# A Tryptophan on the Surface: Designing a Minibinder for a Bacterial Regulator

Picture a tryptophan on a helix, its wide, flat ring offered to anything that comes near. A second tryptophan sits further along the same stretch of protein. Both belonged to our target, a transcriptional regulatory protein from Hyphomicrobiales, and a 78-residue helical minibinder was modelled against them. Every structure and every binding effect described here was predicted by computer; none was checked at the bench.

Target sequence: MTEVLFVEVLRSWIASLSPGQGGWLGAISDPHIGPALKLIHENPELPWTLSDLGQRVGLGRSVFSARFTKLVGQSMHRYVIERRMAEAAFLLETSDEPIARIASKVGYETAAAFSKLFHRHHGVSPGRYRISRRSDSGERQGDFQGAAVAD

Starting binder: SKELVKLLQATSVAQIRNSKDSRIRAFAAFVLRDALDYAEKNGIVSDEEADKLKKIIKKQKKMTMPEANTVLFQLLSQ

Structure prediction before any mutation:
Amino acid sequence: MTEVLFVEVLRSWIASLSPGQGGWLGAISDPHIGPALKLIHENPELPWTLSDLGQRVGLGRSVFSARFTKLVGQSMHRYVIERRMAEAAFLLETSDEPIARIASKVGYETAAAFSKLFHRHHGVSPGRYRISRRSDSGERQGDFQGAAVAD
Amino acid sequence: SKELVKLLQATSVAQIRNSKDSRIRAFAAFVLRDALDYAEKNGIVSDEEADKLKKIIKKQKKMTMPEANTVLFQLLSQ
Repeated sequence: MTEVLFVEVLRSWIASLSPGQGGWLGAISDPHIGPALKLIHENPELPWTLSDLGQRVGLGRSVFSARFTKLVGQSMHRYVIERRMAEAAFLLETSDEPIARIASKVGYETAAAFSKLFHRHHGVSPGRYRISRRSDSGERQGDFQGAAVAD
Repeated sequence: SKELVKLLQATSVAQIRNSKDSRIRAFAAFVLRDALDYAEKNGIVSDEEADKLKKIIKKQKKMTMPEANTVLFQLLSQ
């Protein structure tokens, strides 16, 4: 019953898609912004500018900036930061790479600049983030709020 | 676009409830959340129907759009 209702809701929503529609579905389906999002996802470390990404997807800078913000709901630069912070978190959880190496991989010249942004975004330092995730079993994932246990 | 529609259409309550990967569960909940918002605004579901679906979604961590797109593009690359 709930599964049938979900299918109906989903089909209606997908069928509503129209050119220039905002929201997530509109953004990922847009012939310019969809490819831009893919490029950012695949290359988060690159020093993207509005001009460079706009040119890649066939738009001038001003049109690209306005269209990106309208459909995605935030600026391209903020989006790139959020993507980089998510990638960094993944690398911290899945590897032993030094913090400075991770910073470089996600596009920051210094570990200090990276660590400040990471702390702002995640509420803890990269080092503390790694320690907390390594001690965490999957069963505590939803309740973990910062590093409560040092040992 | 055709691959995107297929992927979205395959999203299910089972993914939200049963996937071993918490990111897949959260992504499926993200998709349903957007679809449900549309359905409510357009009278496609009753308040009672919407509440049933919301209870399923609320168990999952909210994703940002960059987080959801990370999962999306990983799934589409397969």

The tryptophans were the target's Trp13 and Trp24. Around them lay a largely greasy surface, with Phe6, Val9, Leu10, Ile14 and Ile28, edged by polar and charged residues such as Glu3, His41, Glu82 and Arg83.

The binder met this surface with three of its helices. Helix 1 brought Leu4, Val5, Leu8 and Val13. Helix 2 brought Phe27, Phe30, Val31, Leu32, Asp34, Ala35 and Tyr38. Helix 4 brought Met65, Pro66, Asn69, Leu72 and Phe73. Each mutant below was built on the best design so far, which I call the reference.

## Mutant 1: Thr11Trp and Tyr38Phe

The first mutant changed Thr11 on helix 1 to tryptophan and Tyr38 on helix 2 to phenylalanine. It gave no predicted change in binding, and the reference stayed. Trp11 gained contact with the target's Thr2, Leu5 and Phe6, where threonine had only brushed Leu10. Phe38 kept Trp13 but lost Ser12 and Ser16. The binder also shifted, moving Leu4 from Ile28 to Ser12 and Trp13. Perhaps the gains and losses cancelled.

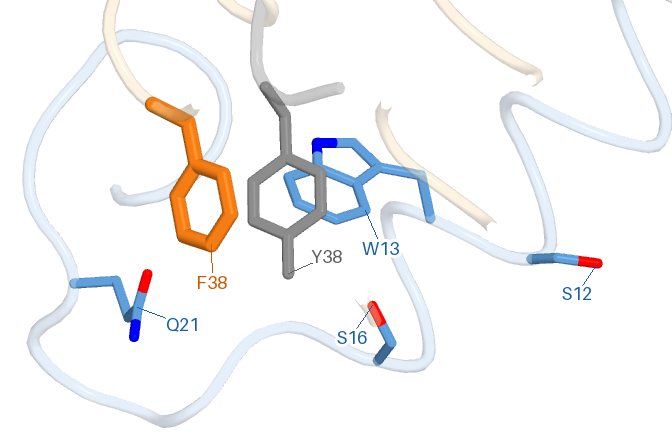
Tyr38Phe, with the old side chain in gray, the new one in orange, and the target's Ser12, Trp13, Ser16 and Gln21 in blue. Only one of the repeated predictions is pictured each time, with dashes for its possible hydrogen bonds; the text follows the consensus of the predictions, so the two can differ.

## Mutant 2: Asp34Leu and Thr70Tyr

Here Asp34 on helix 2 became leucine, and Thr70 on helix 4 became tyrosine. A predicted loss followed, so neither mutation was kept. On paper the new side chains did well: Leu34 touched Trp24 as well as Trp13, and Tyr70 rested on His41. But the binder shifted, and helix 1 gave up Leu4 on Ile28, Val5 on Ile14 and Leu8 on Trp24. Those lost greasy contacts may have outweighed the new ones.

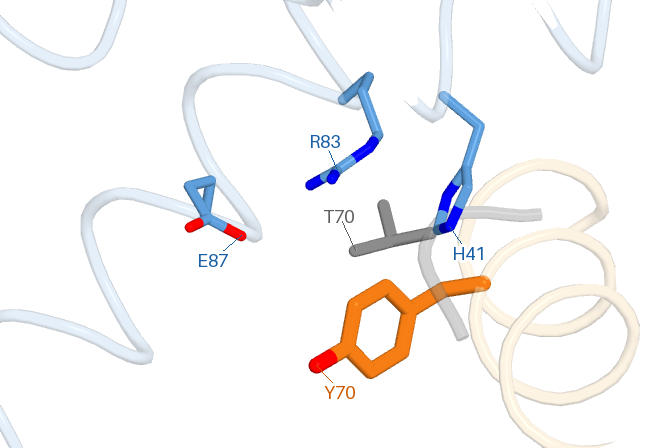
Thr70Tyr beside the target's His41, Arg83 and Glu87.

## Mutant 3: Leu72Glu and Phe73Leu

Two neighbors on helix 4 changed together: Leu72 to glutamate and Phe73 to leucine. The pair was predicted to diminish binding greatly, and the reference held. Leu72 had sat against Trp24 and Ile28, and Phe73 against Leu37, Lys38 and His41. The model no longer placed the binder with confidence, so no new contacts can be read. A likely reason is that glutamate put a negative charge where the target offered a greasy surface.

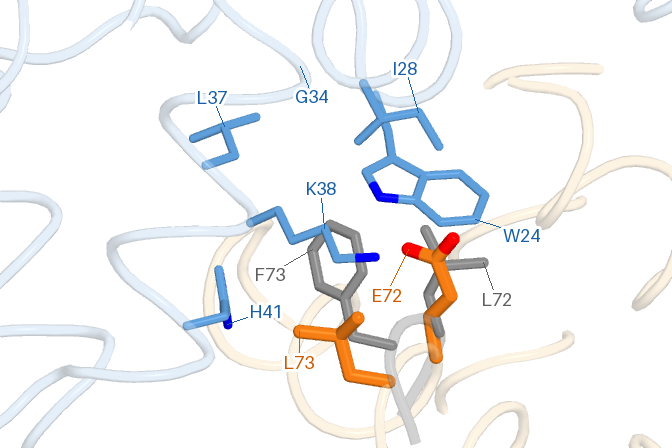
Phe73Leu and Leu72Glu near the target's Trp24, Ile28, Gly34, Leu37, Lys38 and His41.

## Mutant 4: Val31Trp and Asp34Trp

Next, helix 2 received two tryptophans, at Val31 and Asp34. The result was a large predicted loss, and both were dropped. Yet contacts multiplied: Trp31 reached Phe6, Leu10, Trp13, Ile14, Trp24 and Leu25, while Trp34 touched Gly23, Trp24 and Leu25. The binder shifted as well. My inference is that two such bulky side chains were too large for this part of the interface. More contact, evidently, did not mean better predicted binding.

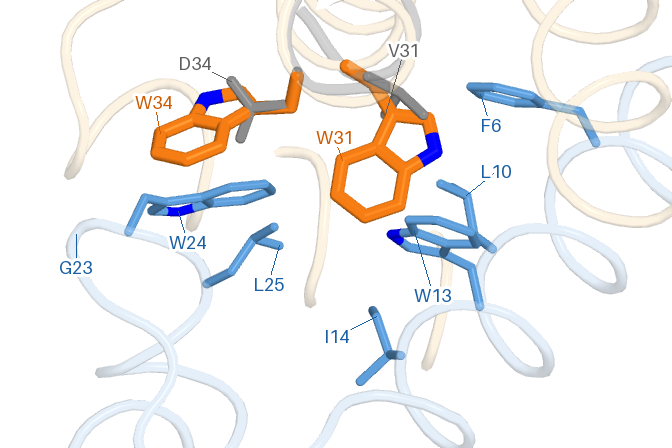
Val31Trp and Asp34Trp, the old binder laid onto the new pose, with the target's Phe6, Leu10, Trp13, Ile14, Gly23, Trp24 and Leu25.

## Mutant 5: Leu4Ile and Asn69Trp

This mutant paired Leu4Ile on helix 1 with Asn69Trp on helix 4. Binding was predicted to fall sharply, and the reference was unchanged. Ile4 still touched Ile28. Asn69 had hydrogen-bonded to both Trp24 and Tyr79; Trp69 spread over Trp24, Ala27, Ile28, Leu37, Val72 and Tyr79, but kept only a hydrogen bond to the backbone of Trp24. Losing the compact polar side chain may have mattered, though the two mutations were never separated.

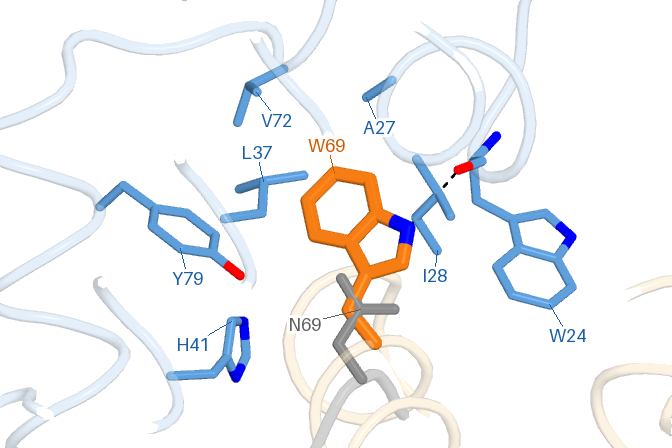
Asn69Trp among the target's Trp24, Ala27, Ile28, Leu37, His41, Val72 and Tyr79.

## Mutant 6: Phe27Asn and Ala35Lys

Two helix 2 positions changed: Phe27 to asparagine and Ala35 to lysine. Again came a large predicted loss, and neither was carried forward. Phe27 had rested against Trp24, while little Ala35 had nestled among Val9, Leu10 and Trp13. With the mutations, the model found no dependable placement for the binder. Both replacements brought polarity to greasy surroundings, which probably suited them poorly.

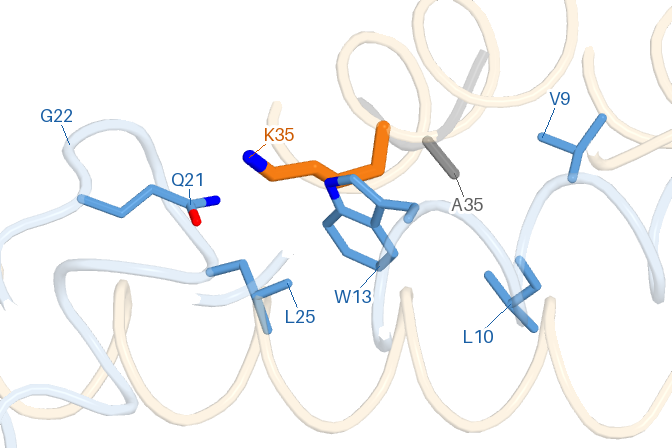
Ala35Lys, the variant laid onto the earlier design's pose, near the target's Val9, Leu10, Trp13, Gln21, Gly22 and Leu25.

## Mutant 7: Phe30Ile, Pro66Tyr and Phe73Tyr

Three mutations came together: Phe30Ile on helix 2, and Pro66Tyr and Phe73Tyr on helix 4. They were predicted to diminish binding, and the reference stood. Ile30 still met Trp24. Tyr66 kept Tyr79 and Glu82 and added Arg83 and Ala86. Tyr73 kept Lys38 and His41 but lost Leu37, perhaps because its hydroxyl suited that greasy neighbor less well. The binder shifted too, so no single mutation can be blamed.

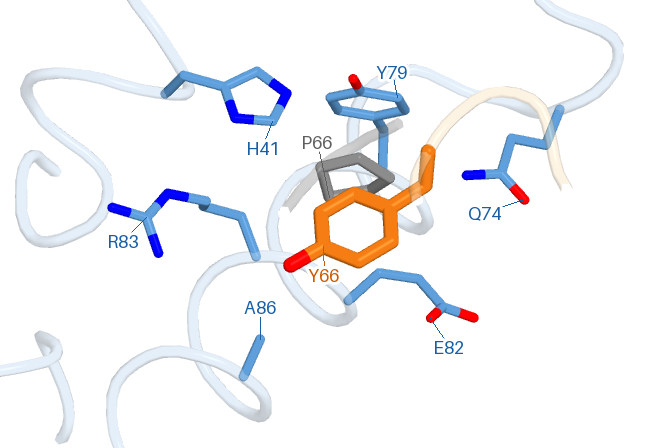
Pro66Tyr beside the target's His41, Gln74, Tyr79, Glu82, Arg83 and Ala86.

## Mutant 8: Arg23Met, Leu32Glu and Asp34Phe

Helix 2 took three mutations this time: Arg23Met, Leu32Glu and Asp34Phe. The predicted loss was large, and all three were set aside. In the reference, Arg23 had only grazed Phe90, Leu32 had touched Phe6, and Asp34 had lain against Trp13. The variant's placement was too uncertain to interpret. Glutamate's charge facing Phe6 is a plausible culprit, but the bundle doesn't prove it.

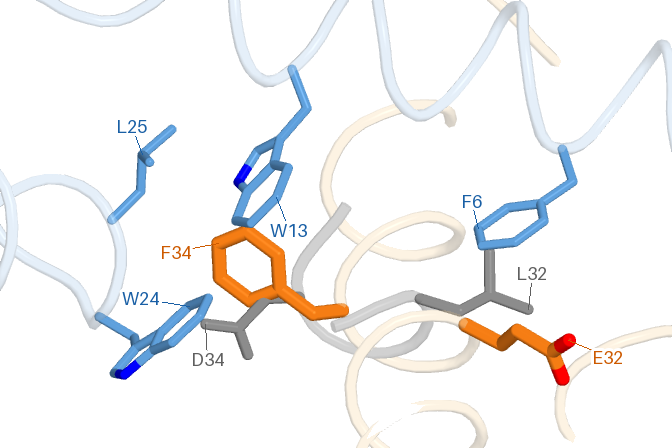
Asp34Phe and Leu32Glu, the variant laid onto the earlier design's pose, near the target's Phe6, Trp13, Trp24 and Leu25.

## Mutant 9: Val13His, Phe30Tyr and Asn69His

One mutation fell on each of three helices: Val13His, Phe30Tyr and Asn69His. Predicted binding was level with the reference, which therefore stayed. His13 lost Val13's contacts with Glu3 and Phe6. Tyr30 held on to Trp24. His69 kept hydrogen bonds to Trp24, now through its backbone, and to Tyr79, and also touched Ile28 and His41. Histidine, being polar, could plausibly stand in for asparagine there.

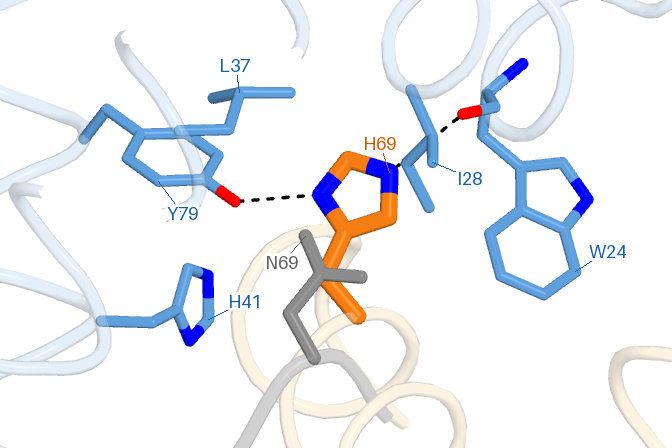
Asn69His with the target's Trp24, Ile28, Leu37, His41 and Tyr79.

## Mutant 10: Val13Lys and Leu32Phe

Val13 on helix 1 became lysine, and Leu32 on helix 2 became phenylalanine. The outcome was a predicted loss, with no change of reference. That may surprise you, because Lys13 formed a salt bridge with Glu3 and also touched Thr2 and Phe6, while Phe32 extended from Phe6 to Val9 and Leu10. The opposite charges matched, and contact grew. The contacts do not explain this result.

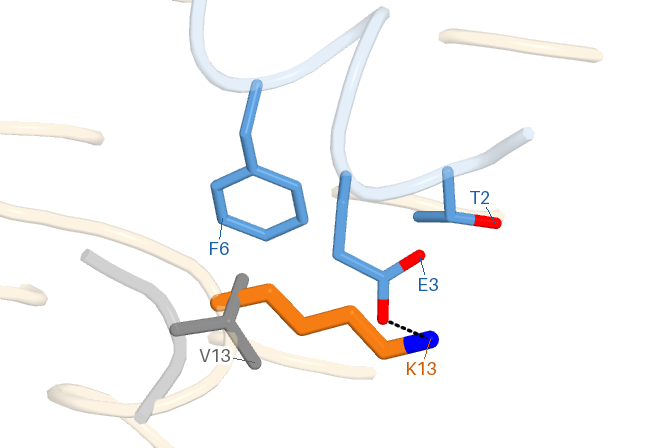
Val13Lys beside the target's Thr2, Glu3 and Phe6.

## Mutant 11: Arg23Val and Val31Thr

Both mutations, Arg23Val and Val31Thr, sat on helix 2. Together they were predicted to weaken binding severely, so the reference remained. Val31 had been wedged against Trp13 and Trp24; Arg23 had made only passing contact with Phe90. Once more the model gave no trustworthy arrangement. Threonine is close to valine in size but more polar, which may have served less well between two tryptophans.

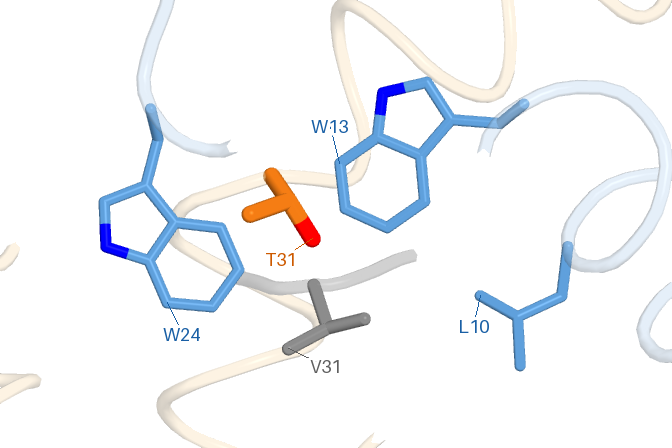
Val31Thr, the variant laid onto the earlier design's pose, near the target's Leu10, Trp13 and Trp24.

## Mutant 12: Phe30Tyr, Leu32Val and Pro66Val

This one combined Phe30Tyr and Leu32Val on helix 2 with Pro66Val on helix 4. It brought a predicted gain and became the new reference, so all three mutations were carried forward. Tyr30 stayed on Trp24, Val32 let go of Phe6, and Val66 kept Tyr79 and Glu82 while adding Arg83. The binder shifted, setting Leu4 and Val5 against Trp13. Similar shifts had accompanied weaker and unchanged mutants, so the shift alone cannot explain the gain. Val66's added contact may have helped.

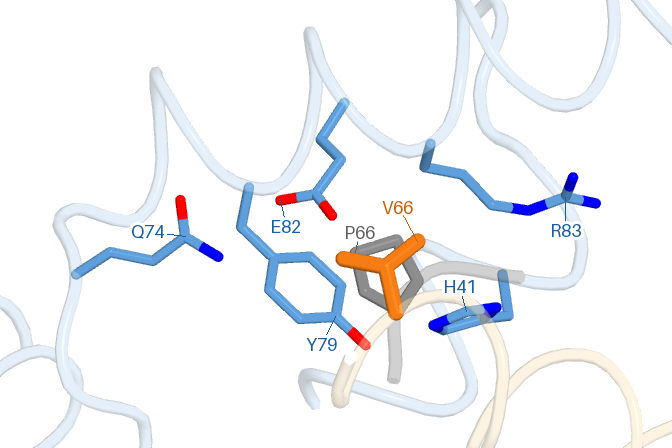
Pro66Val with the target's His41, Gln74, Tyr79, Glu82 and Arg83.

## Mutant 13: Leu7Ala, Ala28Val and Tyr38Val

On the new reference, Leu7Ala trimmed helix 1, while Ala28Val and Tyr38Val altered helix 2. A predicted loss resulted, and the reference held. Ala7 still reached Val9, and Val28 gained Phe6. Tyr38, however, had been touching Trp13 and Gln21, and Val38 had no lasting contact with the target. Valine's smaller size and lack of an aromatic ring probably left that spot underfilled.

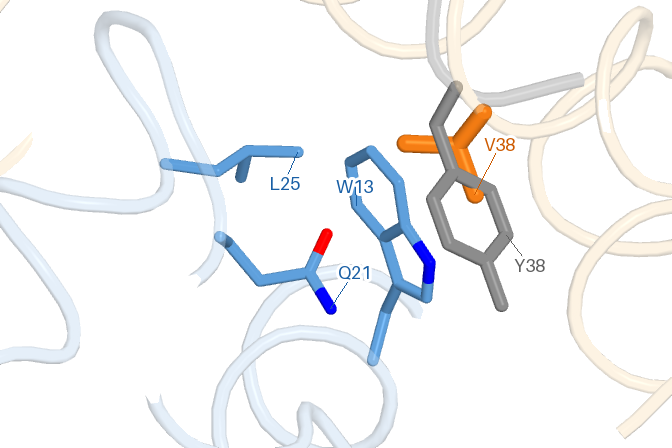
Tyr38Val near the target's Trp13, Gln21 and Leu25.

## Mutant 14: Ala28Leu and Tyr30His

Staying on helix 2, this mutant joined Ala28Leu to Tyr30His. It was predicted to diminish binding greatly, and neither mutation survived. Ala28 had merely skimmed Phe6, whereas Tyr30 had rested on Trp24. No reliable placement emerged for the variant. Histidine is smaller and more polar than tyrosine, so it may have been a poorer partner for Trp24, but the larger Leu28 could equally have contributed.

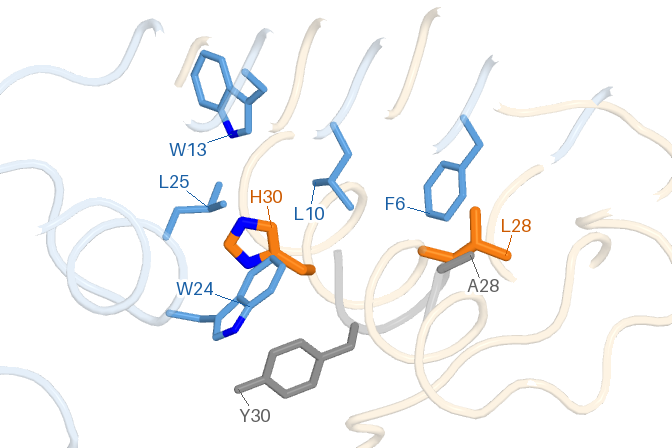
Tyr30His and Ala28Leu, the variant laid onto the earlier design's pose, near the target's Phe6, Leu10, Trp13, Trp24 and Leu25.

## Mutant 15: Phe27Ala, Tyr30Glu and Asn69Thr

Phe27Ala and Tyr30Glu changed helix 2, and Asn69Thr changed helix 4. There was a large predicted loss, and the reference stayed. Phe27 had covered Phe6, Leu10 and Trp24; Tyr30 had also met Trp24; Asn69 had hydrogen-bonded to Trp24 and Tyr79. The model could not place the altered binder convincingly. Removing two aromatic rings from around Trp24 likely hurt, though the share due to Thr69 is unknown.

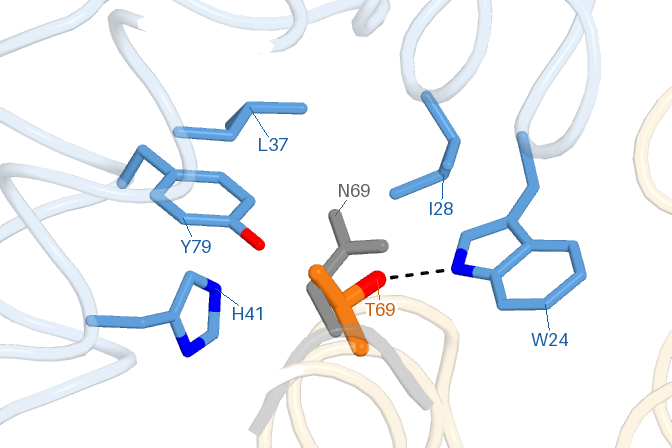
Asn69Thr with the target's Trp24, Ile28, Leu37, His41 and Tyr79.

## Mutant 16: Ser12Ile, Ala28Ile and Tyr38Ser

Ser12Ile on helix 1 joined Ala28Ile and Tyr38Ser on helix 2. The three were predicted to diminish binding, leaving the reference in place. Ile12 found Phe6, Leu10 and Trp13, and Ile28 found Phe6. Against that, Ser38 lost Trp13 and Gln21, while Leu4 and Val5 came away from Trp13. Extra grease in one place may not have repaid lost contact with the tryptophan.

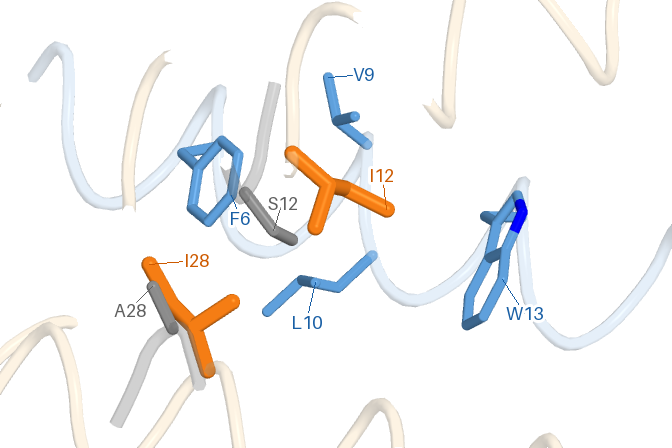
Ser12Ile and Ala28Ile among the target's Phe6, Val9, Leu10 and Trp13.

## Mutant 17: Gln15Tyr and Leu76Ser

Gln15, near the end of helix 1, became tyrosine, and Leu76, late in helix 4, became serine. This produced a predicted loss, and both were rejected. Gln15 had hydrogen-bonded to Thr2 while touching Glu3 and Phe6; Tyr15 kept only the latter two. Leu76 had rested on Arg11 and bonded to it through its own backbone; Ser76 hardly met it. Lost hydrogen bonding at both ends is a reasonable explanation.

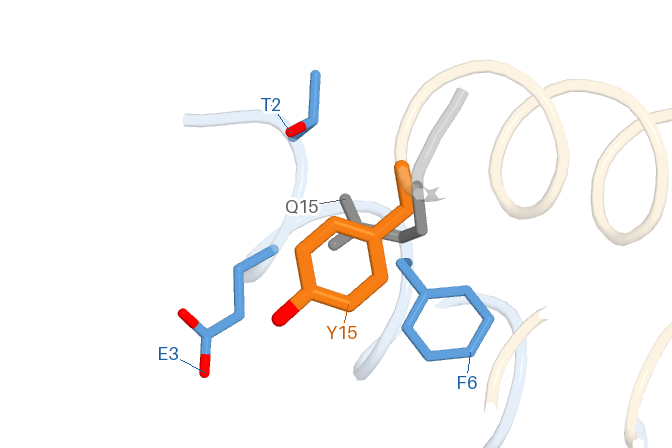
Gln15Tyr beside the target's Thr2, Glu3 and Phe6.

## Mutant 18: Leu7Tyr and Leu76Ile

Leu7Tyr on helix 1 was paired with Leu76Ile on helix 4. Once again binding was predicted to weaken, and the reference did not move. Ile76 preserved both the contact with Arg11 and the backbone hydrogen bond. Tyr7, by contrast, nearly lost the Val9 contact that leucine had made. Tyrosine's bulk and hydroxyl may have suited Val9 less well, although the pair was not split.

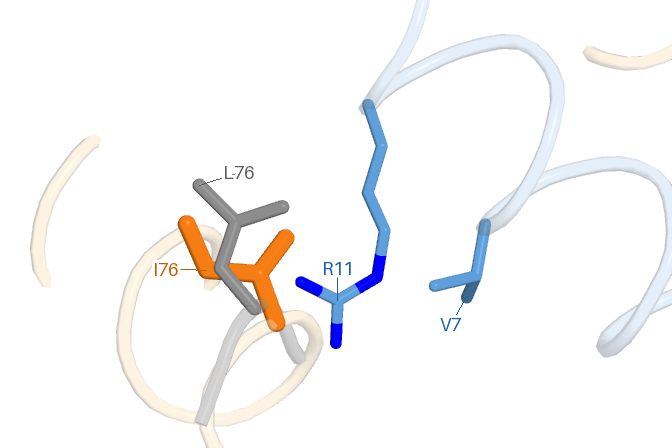
Leu76Ile near the target's Val7 and Arg11.

## Mutant 19: Ser19Asn and Asp21Ser

Both mutations lay in the loop between helices 1 and 2: Ser19Asn and Asp21Ser. They were predicted to boost binding, and the mutant became the reference with both changes kept. Ser19 had made no lasting contact with the target, but Asn19 hydrogen-bonded to Glu3. Residue 21 had no steady contact before or after. Asparagine's polar side chain was a sensible partner for a charged glutamate, though Asp21Ser was not tested apart.

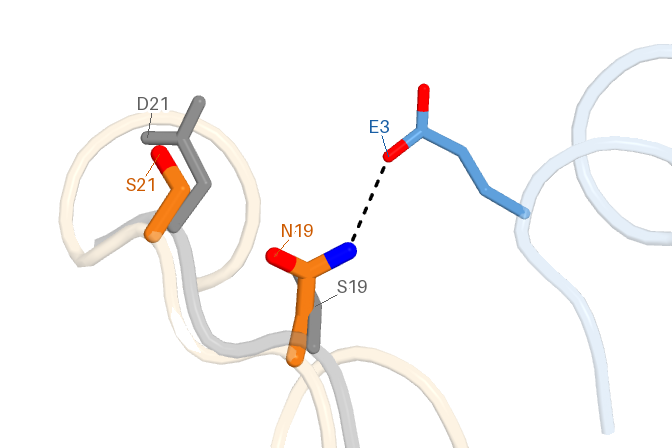
Ser19Asn and Asp21Ser beside the target's Glu3.

## The final design

That last mutant was the best design overall, with a large predicted gain over the start. It carried Ser19Asn, Asp21Ser, Phe30Tyr, Leu32Val and Pro66Val.

Final binder: SKELVKLLQATSVAQIRNNKSSRIRAFAAYVVRDALDYAEKNGIVSDEEADKLKKIIKKQKKMTMVEANTVLFQLLSQ

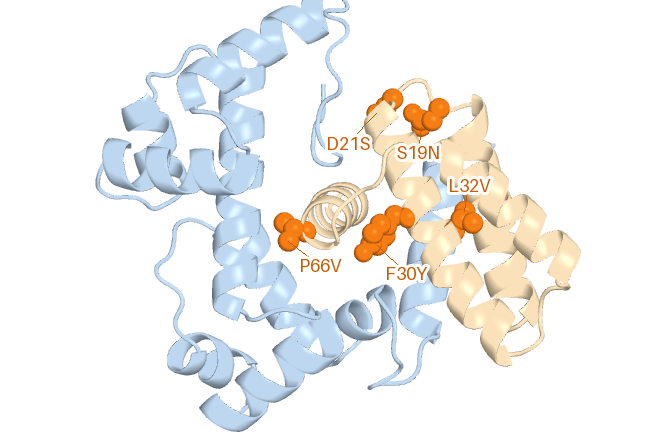
The whole final complex, target in pale blue and binder in pale orange, with the side chains that differ from the start as orange spheres.

## What this target wants from a binder

The predictions favored a binder that surrounds Trp13 and Trp24 with well-sized, mostly greasy side chains. On helix 2, they favored an aromatic at 27 and at 30, where phenylalanine and tyrosine both served; asparagine or alanine at 27, and histidine or glutamate at 30, appeared only in much weaker mutants. Valine at 31 fared better than the bundles carrying tryptophan or threonine. An aromatic was also favored at 38, where phenylalanine matched tyrosine but valine and serine came with losses. Asp34 and the small Ala28 and Ala35 were best left alone.

On helix 4, the favored pattern was leucine at 72, phenylalanine at 73, valine at 66, and a compact polar residue at 69. Asparagine served there and histidine was tolerated, while tryptophan and threonine came with large losses. At the edge, Gln15 and Asn19 offered hydrogen bonds to Thr2 and Glu3.

What to avoid, on these predictions, was charge facing the greasy center and bulk added simply to collect contacts. Keep the doubt in view, too: every mutant combined mutations, so these are patterns across bundles, not verdicts on single residues.